The target is inorganic diphosphatase from Pentapetalae.

Target sequence: MAAIVVVFDFDRTLIDGDSDSWVVTEMGLSDLFHQLRSTLPWNSLMDRMMKELHSRGETADDIAECLKKTPVHPRIAAAIKAAHAFGCDLRILSDANQFFIEKILEHHDLMGCFSKIYTNPTFVDEEGRLRIFPYHDSTLSPHGCSLCPSNLCKACRGLVYFDCWIYCLWSPRFC

Starting nanobody sequence: QVQLVESGGGLVQPGRSLRLSCAASGYSFSYLRMAWYRQAPGKQRELVASINYDGNAEYADSVKGRFTISRDNGKNTVYLQMNSLKPEDTAVYYCNVYLSDYWGQGTQVTVSS

A model of the two together, with the target as the first chain:
């Protein structure tokens, strides 16, 4: 019964800022982040930041508490709830990761408003470390698209609509 | 590398119970919201229940009061207790990291006399 599909970027769209940068800054990783920024792809860099937090004794719960403090403008939260109540099919397409997006959305009671999140997966390993992986794990060209980052191809998600492309133009991270 | 495996499906008579399990190997989904979906032949896959890390659960109206989702974060396992089963509950049941592309292979539940 969804008549309209709306695809949102997460960072700088649903939240006021960037969730990766928020964690880096608020959890004291800025110096290490900048030291390693030029040597690692973004997802590998963020996974390395999770390793550093774990070595400092920070748990996934500590990271979640940090994320809950990320601002979500009340008007944006209200608009999402209203669009969902209207019957819109709301989806997220983001270069962030599943854990960061979920913890922010659950804190603001927005998780139930979305039908799908396309993002980099996160899991916890046997040592209790949060791990961030690329959505498209490829050393070649597994999704075959040259317009998107290799780790996440937004054109291959079945959201290859004009709406999906219009939304990509709103986010500098996708364009 | 990360795999969700469902078990516990089968053929049962109406009014009986089944308990489905979903386990992950290697990596854990214990901090993420987990869900059960089902798909009957010729129908769209539908959400049955979801549960967050803290144990807060949500249910589809068609199963409220009959099904209970639970999780054991120590065992990296999610359960679906299905009571008072009806023929309309016949479907393949899938475990899913809620709203993600990570799905199990499914387990068949058939409710028939």
């Amino acid at each position: 019964m969804a008549a309209i599909v709306v695809v949102f970027d997460f960072d700088r769209t649903l939240i006021d800022g960037d969730s990766d940068s928020w964690v880096v800054t608020e959890m004291g990783l800025s110096d290490l982040f900048h030291q390693l920024r030029s040597t690692l792809p973004w997802n590998s860099l963020m996974d390395r930041m999770m390793k550093e937090l774990h070595s400092r004794g920070e748990t996934a719960d500590d990271i979640a508490e940090c994320l809950k403090k990320t601002p979500v403008h009340p008007r944006i939260a209200a608009a999402i709830k209203a669009a969902h109540a209207f019957g819109c099919d709301l989806r997220i397409l983001s270069d962030a990761n599943q854990f960061f997006i979920e913890k922010i959305l659950e804190h603001h009671d927005l998780m139930g408003c979305f039908s799908k999140i396309y993002t980099n997966p996160t899991f916890v390993d046997e040592e209790g470390r949060l791990r961030i992986f690329p959505y498209h794990d490829s050393t070649l060209s597994p999704h075959g698209c040259s317009l998107c980052p290799s780790n996440l191809c937004k054109a291959c998600r079945g959201l290859v609509y004009f709406d999906c492309w219009i939304y990509c133009l709103w986010s500098p991270r996708f364009c | 590398q990360v795999q969700l495996v469902e078990s516990g499906g089968g053929l049962v008579q109406p009014g009986r119970s089944l308990r489905l399990s979903c386990a992950a190997s290697g990596y854990s989904f214990s901090y993420l919201r987990m869900a059960w979906y089902r798909q009957a032949p010729g129908k769209q896959r539908e959400l049955v229940a979801s549960i967050n890390y803290d144990g807060n659960a949500e249910y589809a109206d068609s199963v409220k009061g009959r099904f209970t989702i639970s999780r054991d974060n120590g065992k990296n396992t999610v359960y679906l207790q299905m009571n008072s089963l009806k023929p309309e509950d016949t479907a393949v049941y899938y475990c899913n990291v809620y709203l993600s592309d990570y799905w199990g292979q499914g387990t068949q539940v058939t409710v028939s006399s």

All structures and binding effects described here are computed, and only experiments could confirm them.

The first step makes the replacement Ser28Phe (numbered sequentially along the chain) in the starting nanobody, the initial reference. Ser28, in CDR1, rests against target Val124, and their backbones share a hydrogen bond. The replacement is predicted to be very harmful. No reliable binding mode emerges, and the original contacts do not explain why, since phenylalanine could form the same backbone bond.

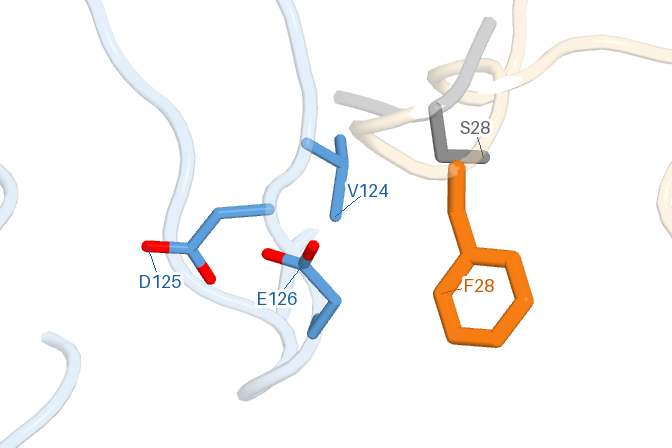
Ser28Phe beside target Val124, Asp125 and Glu126, with the old side chain gray, the new one orange and target residues blue. Here and below, any dashes link polar atoms that lie close in one sampled model; the text counts only contacts that most of the models share.

The second step combines Asn52His in CDR2 with Leu99Ile in CDR3. Asn52 only grazes target Glu106, whereas Leu99 lies against target Met111, Phe114, Ser115, Lys116 and Ile117, pairing backbones with the last. The combination is computed to be strongly unfavorable, leaving the nanobody's position uncertain. Isoleucine branches next to the backbone and may fit this site poorly, although histidine could also contribute.

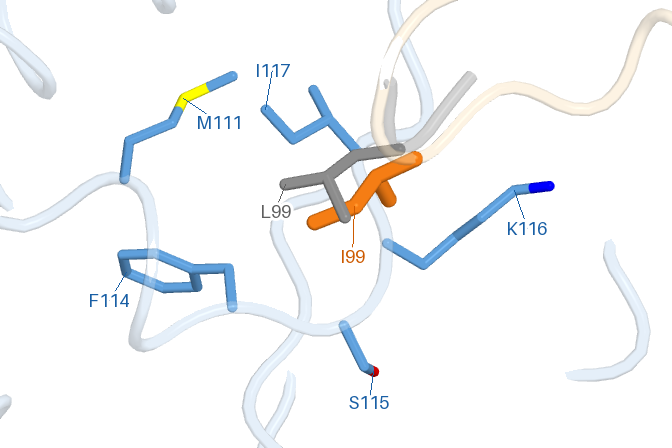
Leu99Ile, laid onto the reference pose, beside target Met111 and Phe114 through Ile117.

Leu99Asp next changes that leucine alone, at its contact with target Met111 and Phe114 through Ile117. It is predicted to diminish binding sharply, and no dependable complex results. A short, charged side chain probably pays to shed its water without replacing leucine's nonpolar packing.

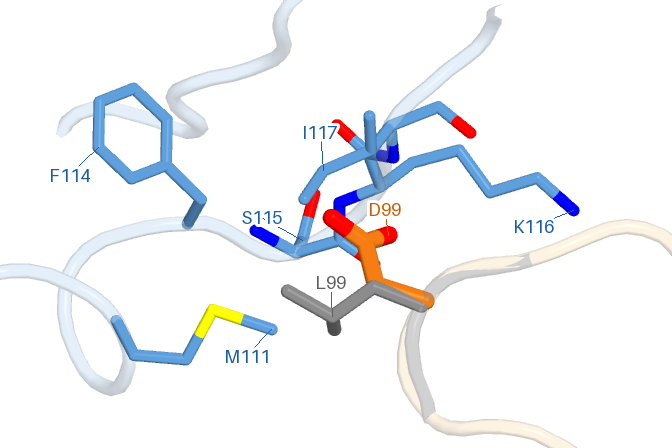
Leu99Asp, laid onto the reference pose, near target Met111, Phe114 and Ile117.

The fourth step makes Tyr27Met and Tyr31Trp in CDR1. Tyr27 contacts target Phe123, Val124, Asp125 and Phe133. Tyr31 touches target Ala60, Phe99 and Val124 and makes a backbone hydrogen bond to Lys103. The pair is predicted to be very harmful, with no clear binding mode. Losing one ring or enlarging the other could spoil the fit, but the effects cannot be separated.

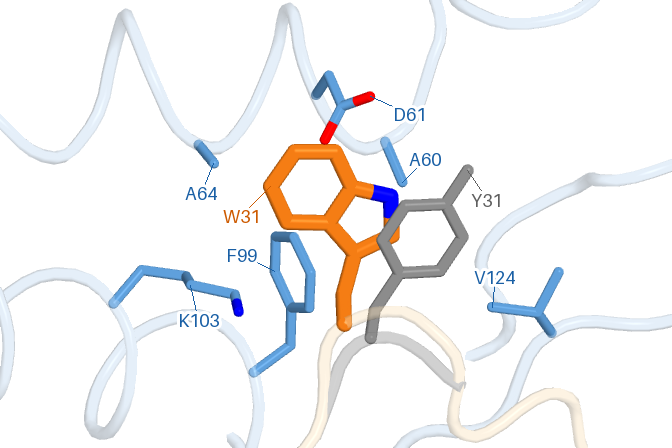
Tyr31Trp, overlaid on the reference pose, among target Ala60, Phe99, Lys103 and Val124.

Asn52Asp and Tyr53Glu then put two acids in CDR2, where Asn52 skims target Glu106 and Tyr53 skims target Asp61 and Lys103. The step is computed to be unfavorable. The nanobody docks differently: its Asp52 hydrogen-bonds to target Tyr135, and its Glu53 forms salt bridges with target Lys116 and Arg157. The added charge may steer the loop away from acidic neighbors toward this basic patch.

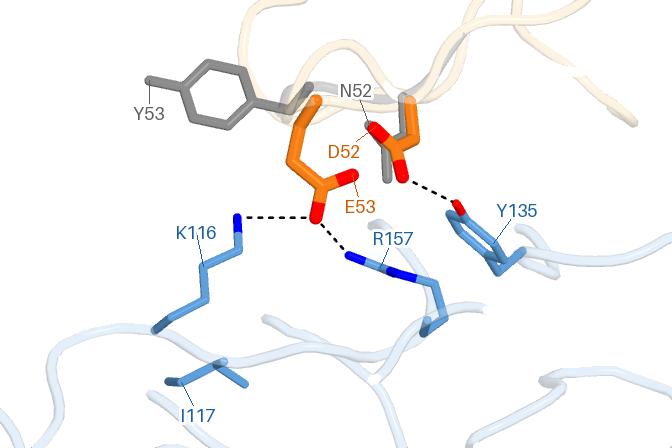
Asn52Asp and Tyr53Glu near target Lys116, Tyr135 and Arg157, with the old binder laid onto the new pose.

The sixth step, Tyr27Phe, removes only the hydroxyl from the residue lying against target Phe123, Val124, Asp125 and Phe133. It is predicted to diminish binding greatly, and the nanobody cannot be placed reliably. The hydroxyl appears to matter, perhaps through polar interactions near target Asp125, though no specific hydrogen bond is identified.

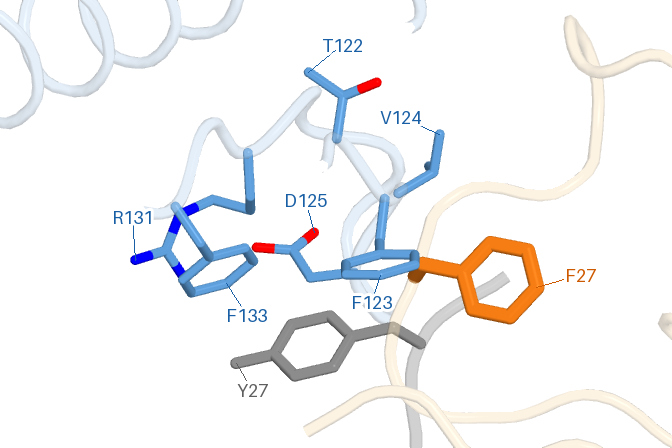
Tyr27Phe, overlaid on the reference pose, beside target Phe123, Asp125, Arg131 and Phe133.

The seventh step pairs Phe29Thr in CDR1 with Tyr53Asn in CDR2. Phe29 leans on target Phe123, while Tyr53 has only marginal contact with target Asp61 and Lys103. The pair is predicted to boost binding and becomes the reference. Thr29 keeps the contact with target Phe123, Asn53 hydrogen-bonds to target Lys103, and binder Leu32 trades contact with target Gln98 for Phe123. The smaller residues may let the loops settle more closely, but neither can be credited alone.

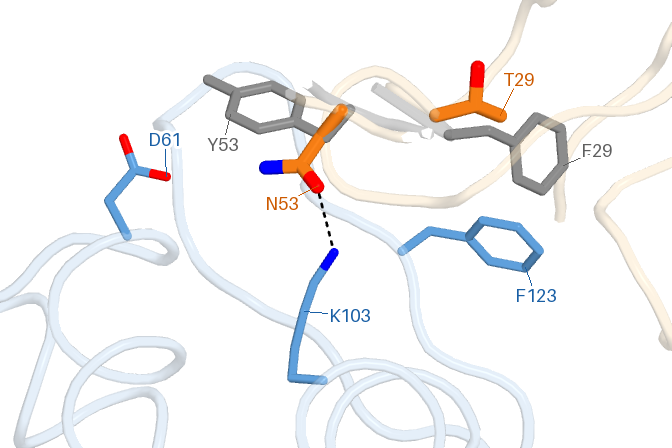
Phe29Thr and Tyr53Asn with target Asp61, Lys103 and Phe123.

Tyr31His follows. In the new reference, Tyr31 touches target Ala60, Asp61, Phe99 and Val124, with a backbone hydrogen bond to Lys103. The replacement is predicted to be harmless but offers no clear gain, so tyrosine stays. Histidine keeps all these contacts except Asp61, and binder Asn52 now meets target Glu106. A smaller aromatic ring seems sufficient here.

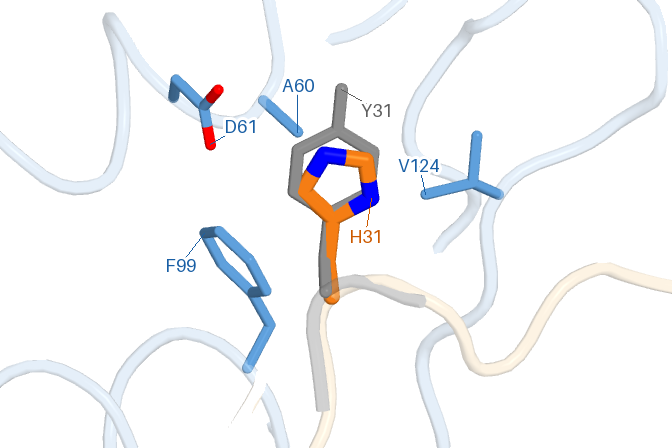
Tyr31His among target Ala60, Asp61, Phe99 and Val124.

The ninth step, Ser100Glu, alters a CDR3 residue that lightly brushes target Gln98 and Lys116. It is computed to be strongly unfavorable and yields no trustworthy complex. Although the nearby lysine could offer a salt bridge, glutamate may be too long for this part of the loop.

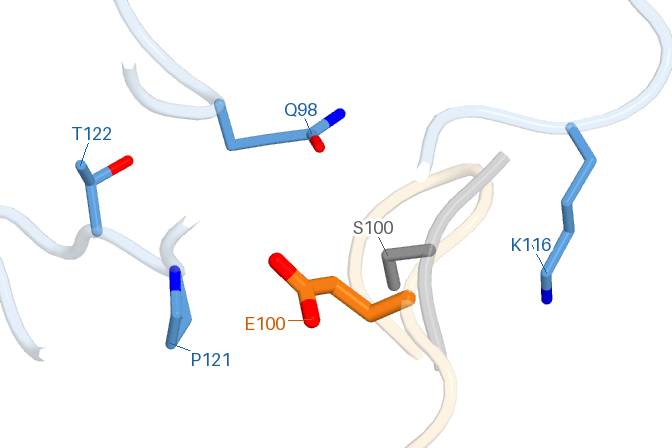
Ser100Glu near target Gln98, Lys116, Pro121 and Thr122.

Thr29Val and Ser100Thr come next. Thr29 contacts target Phe123, and Ser100 just reaches target Gln98 and Lys116. Together they are predicted to diminish binding. Thr100 now presses against target Gln98, but Val29 has no stable partner. Binder Leu32 also loses target Phe99, and binder Tyr98 loses its backbone hydrogen bond to target Gln98. These modest changes apparently disturb neighboring contacts, and either could be responsible.

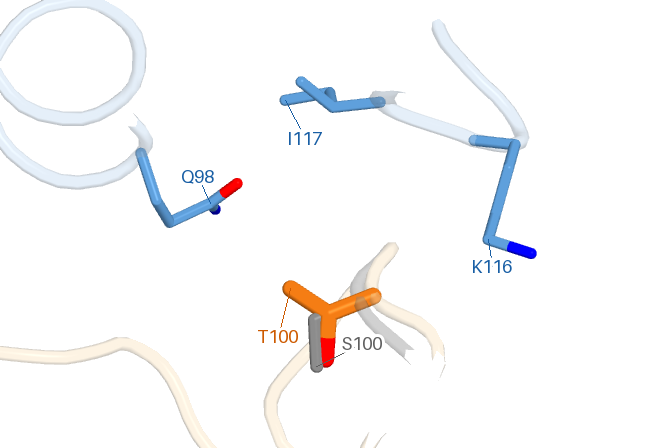
Ser100Thr beside target Gln98, Lys116 and Ile117.

The eleventh step repeats Tyr27Phe, now alongside binder Thr29 and Asn53. In this reference, Tyr27 still contacts target Phe123, Val124, Asp125 and Phe133. The replacement is predicted to be very harmful, again leaving the binding mode unresolved. Agreement across two backgrounds strengthens the inference that the hydroxyl matters.

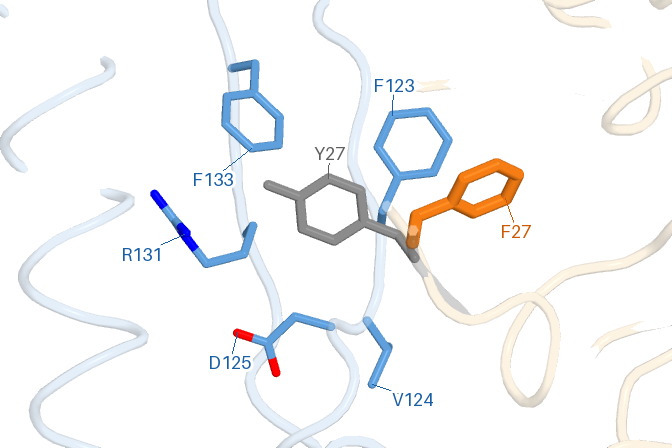
Tyr27Phe with target Phe123, Val124, Asp125, Arg131 and Phe133.

Asn53Arg and Ser100Lys then introduce two positive charges. Asn53 hydrogen-bonds to target Lys103, and Ser100 sits at the fringe of target Gln98 and Lys116. The pair is computed to be highly unfavorable, with no convincing docked arrangement. Each long, basic side chain would lie near a target lysine, so repulsion or crowding at either site is plausible.

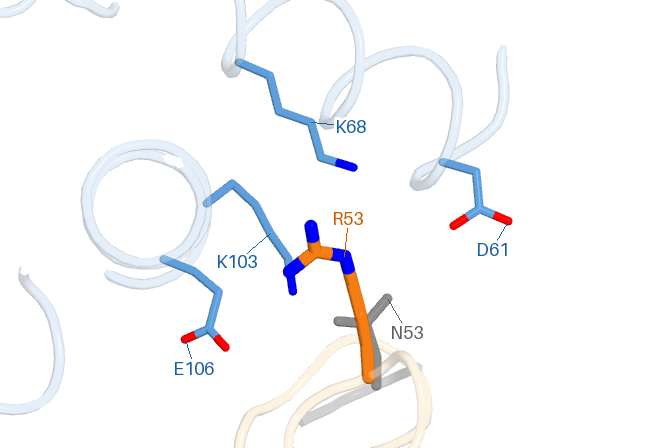
Asn53Arg, laid onto the reference pose, near target Asp61, Lys68, Lys103 and Glu106.

The thirteenth step, Leu99Asn, places a neutral amide where leucine meets target Met111 and Phe114 through Ile117. It is predicted to diminish binding severely, and the complex becomes uncertain. Taken with the aspartate result, this suggests that the site needs nonpolar packing and that charge is not the only obstacle.

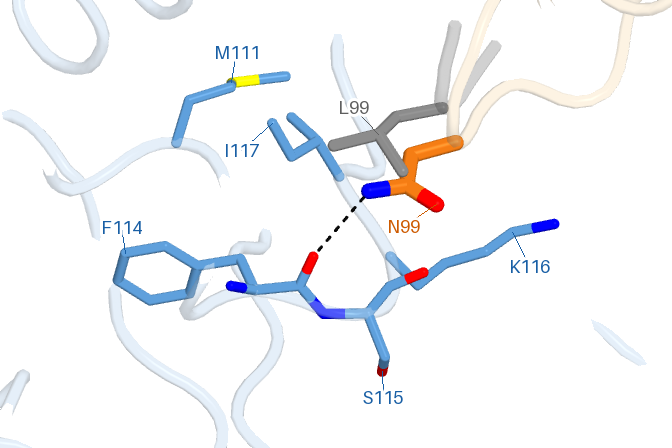
Leu99Asn beside target Met111 and Phe114 through Ile117.

Tyr27Trp and Ser100Arg enlarge two residues at once. Tyr27 lies against target Phe123 through Asp125 and Phe133, while Ser100 grazes target Gln98 and Lys116. The step is predicted to be very harmful and gives no reliable placement. Extra bulk at either position is a possible cause.

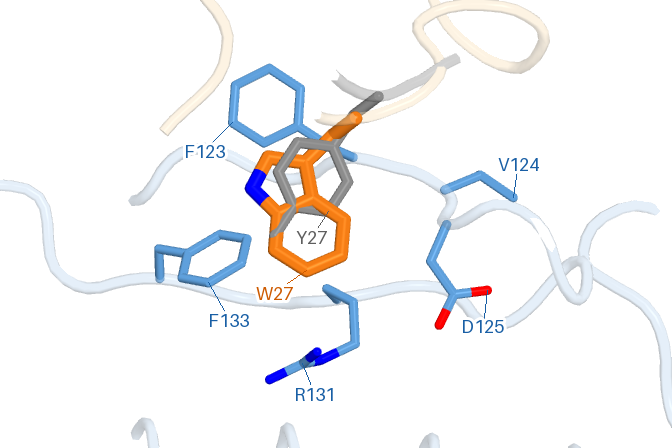
Tyr27Trp among target Phe123, Val124, Asp125, Arg131 and Phe133.

The fifteenth step applies Ser28Phe to the reference carrying Thr29 and Asn53. Ser28 still touches target Val124 and pairs with its backbone. The replacement is predicted to be helpful, and this variant becomes the reference. Phe28 preserves the hydrogen bond and extends its contact across target Val124, Asp125 and Glu126, probably burying more surface. The contrast with the first step suggests that Phe29Thr, Tyr53Asn or both allow the ring to fit.

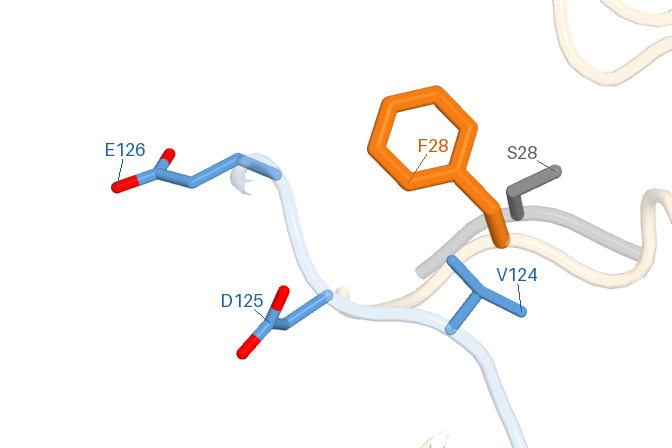
Ser28Phe beside target Val124, Asp125 and Glu126.

Arg33Tyr then replaces a CDR1 residue that forms a salt bridge with target Glu106 and a backbone hydrogen bond to target Glu102. It is computed to be strongly unfavorable, leaving no well-defined complex. Neutral tyrosine cannot supply the salt bridge, which likely accounts for the result.

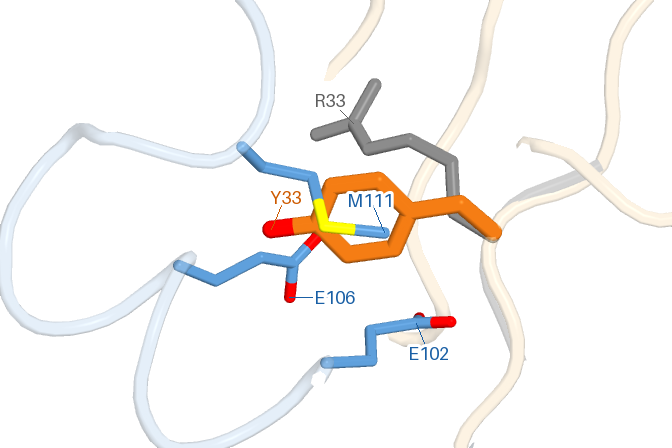
Arg33Tyr, overlaid on the reference pose, near target Glu102, Glu106 and Met111.

The best design carries Ser28Phe, Phe29Thr and Tyr53Asn. It is computed to be far more favorable than the starting nanobody, and its interface is modelled with confidence.

Final sequence: QVQLVESGGGLVQPGRSLRLSCAASGYFTSYLRMAWYRQAPGKQRELVASINNDGNAEYADSVKGRFTISRDNGKNTVYLQMNSLKPEDTAVYYCNVYLSDYWGQGTQVTVSS

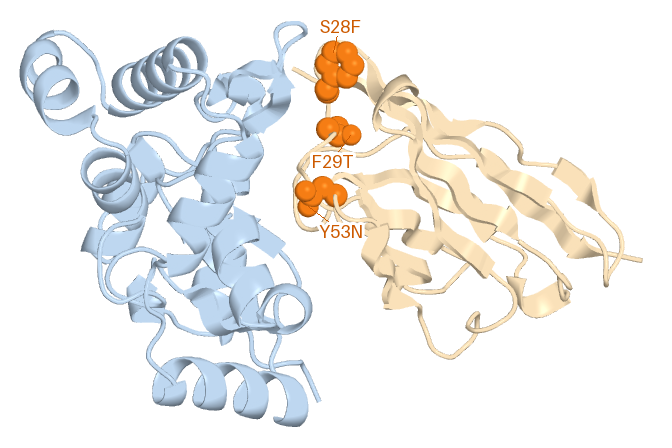
The final complex, with the target pale blue, the binder pale orange and the side chains from Ser28Phe, Phe29Thr and Tyr53Asn as orange spheres.

The predictions favor a binder that surrounds target Phe123, here with Gln1, Val2, Tyr27, Thr29, Leu32 and Tyr102, while pairing backbones with target Val124 and Ile117 through binder positions 28 and 99. They favor tyrosine with its hydroxyl at binder position 27, leucine at 99, and arginine at 33 opposite target Glu106. Binder Asp101, which is never varied, adds a salt bridge to target Lys116 and a hydrogen bond to target Tyr135. Binder position 31 accepts tyrosine or histidine. The small polar pair Thr29 and Asn53 is preferred to the original aromatics, and Phe28 is predicted to help only in the background containing that pair.

The predictions argue against polar residues at binder position 99 and against glutamate in place of Ser100. With less certainty, because the replacements come in pairs, they also disfavor other larger residues at 100 and added charge at 52 and 53.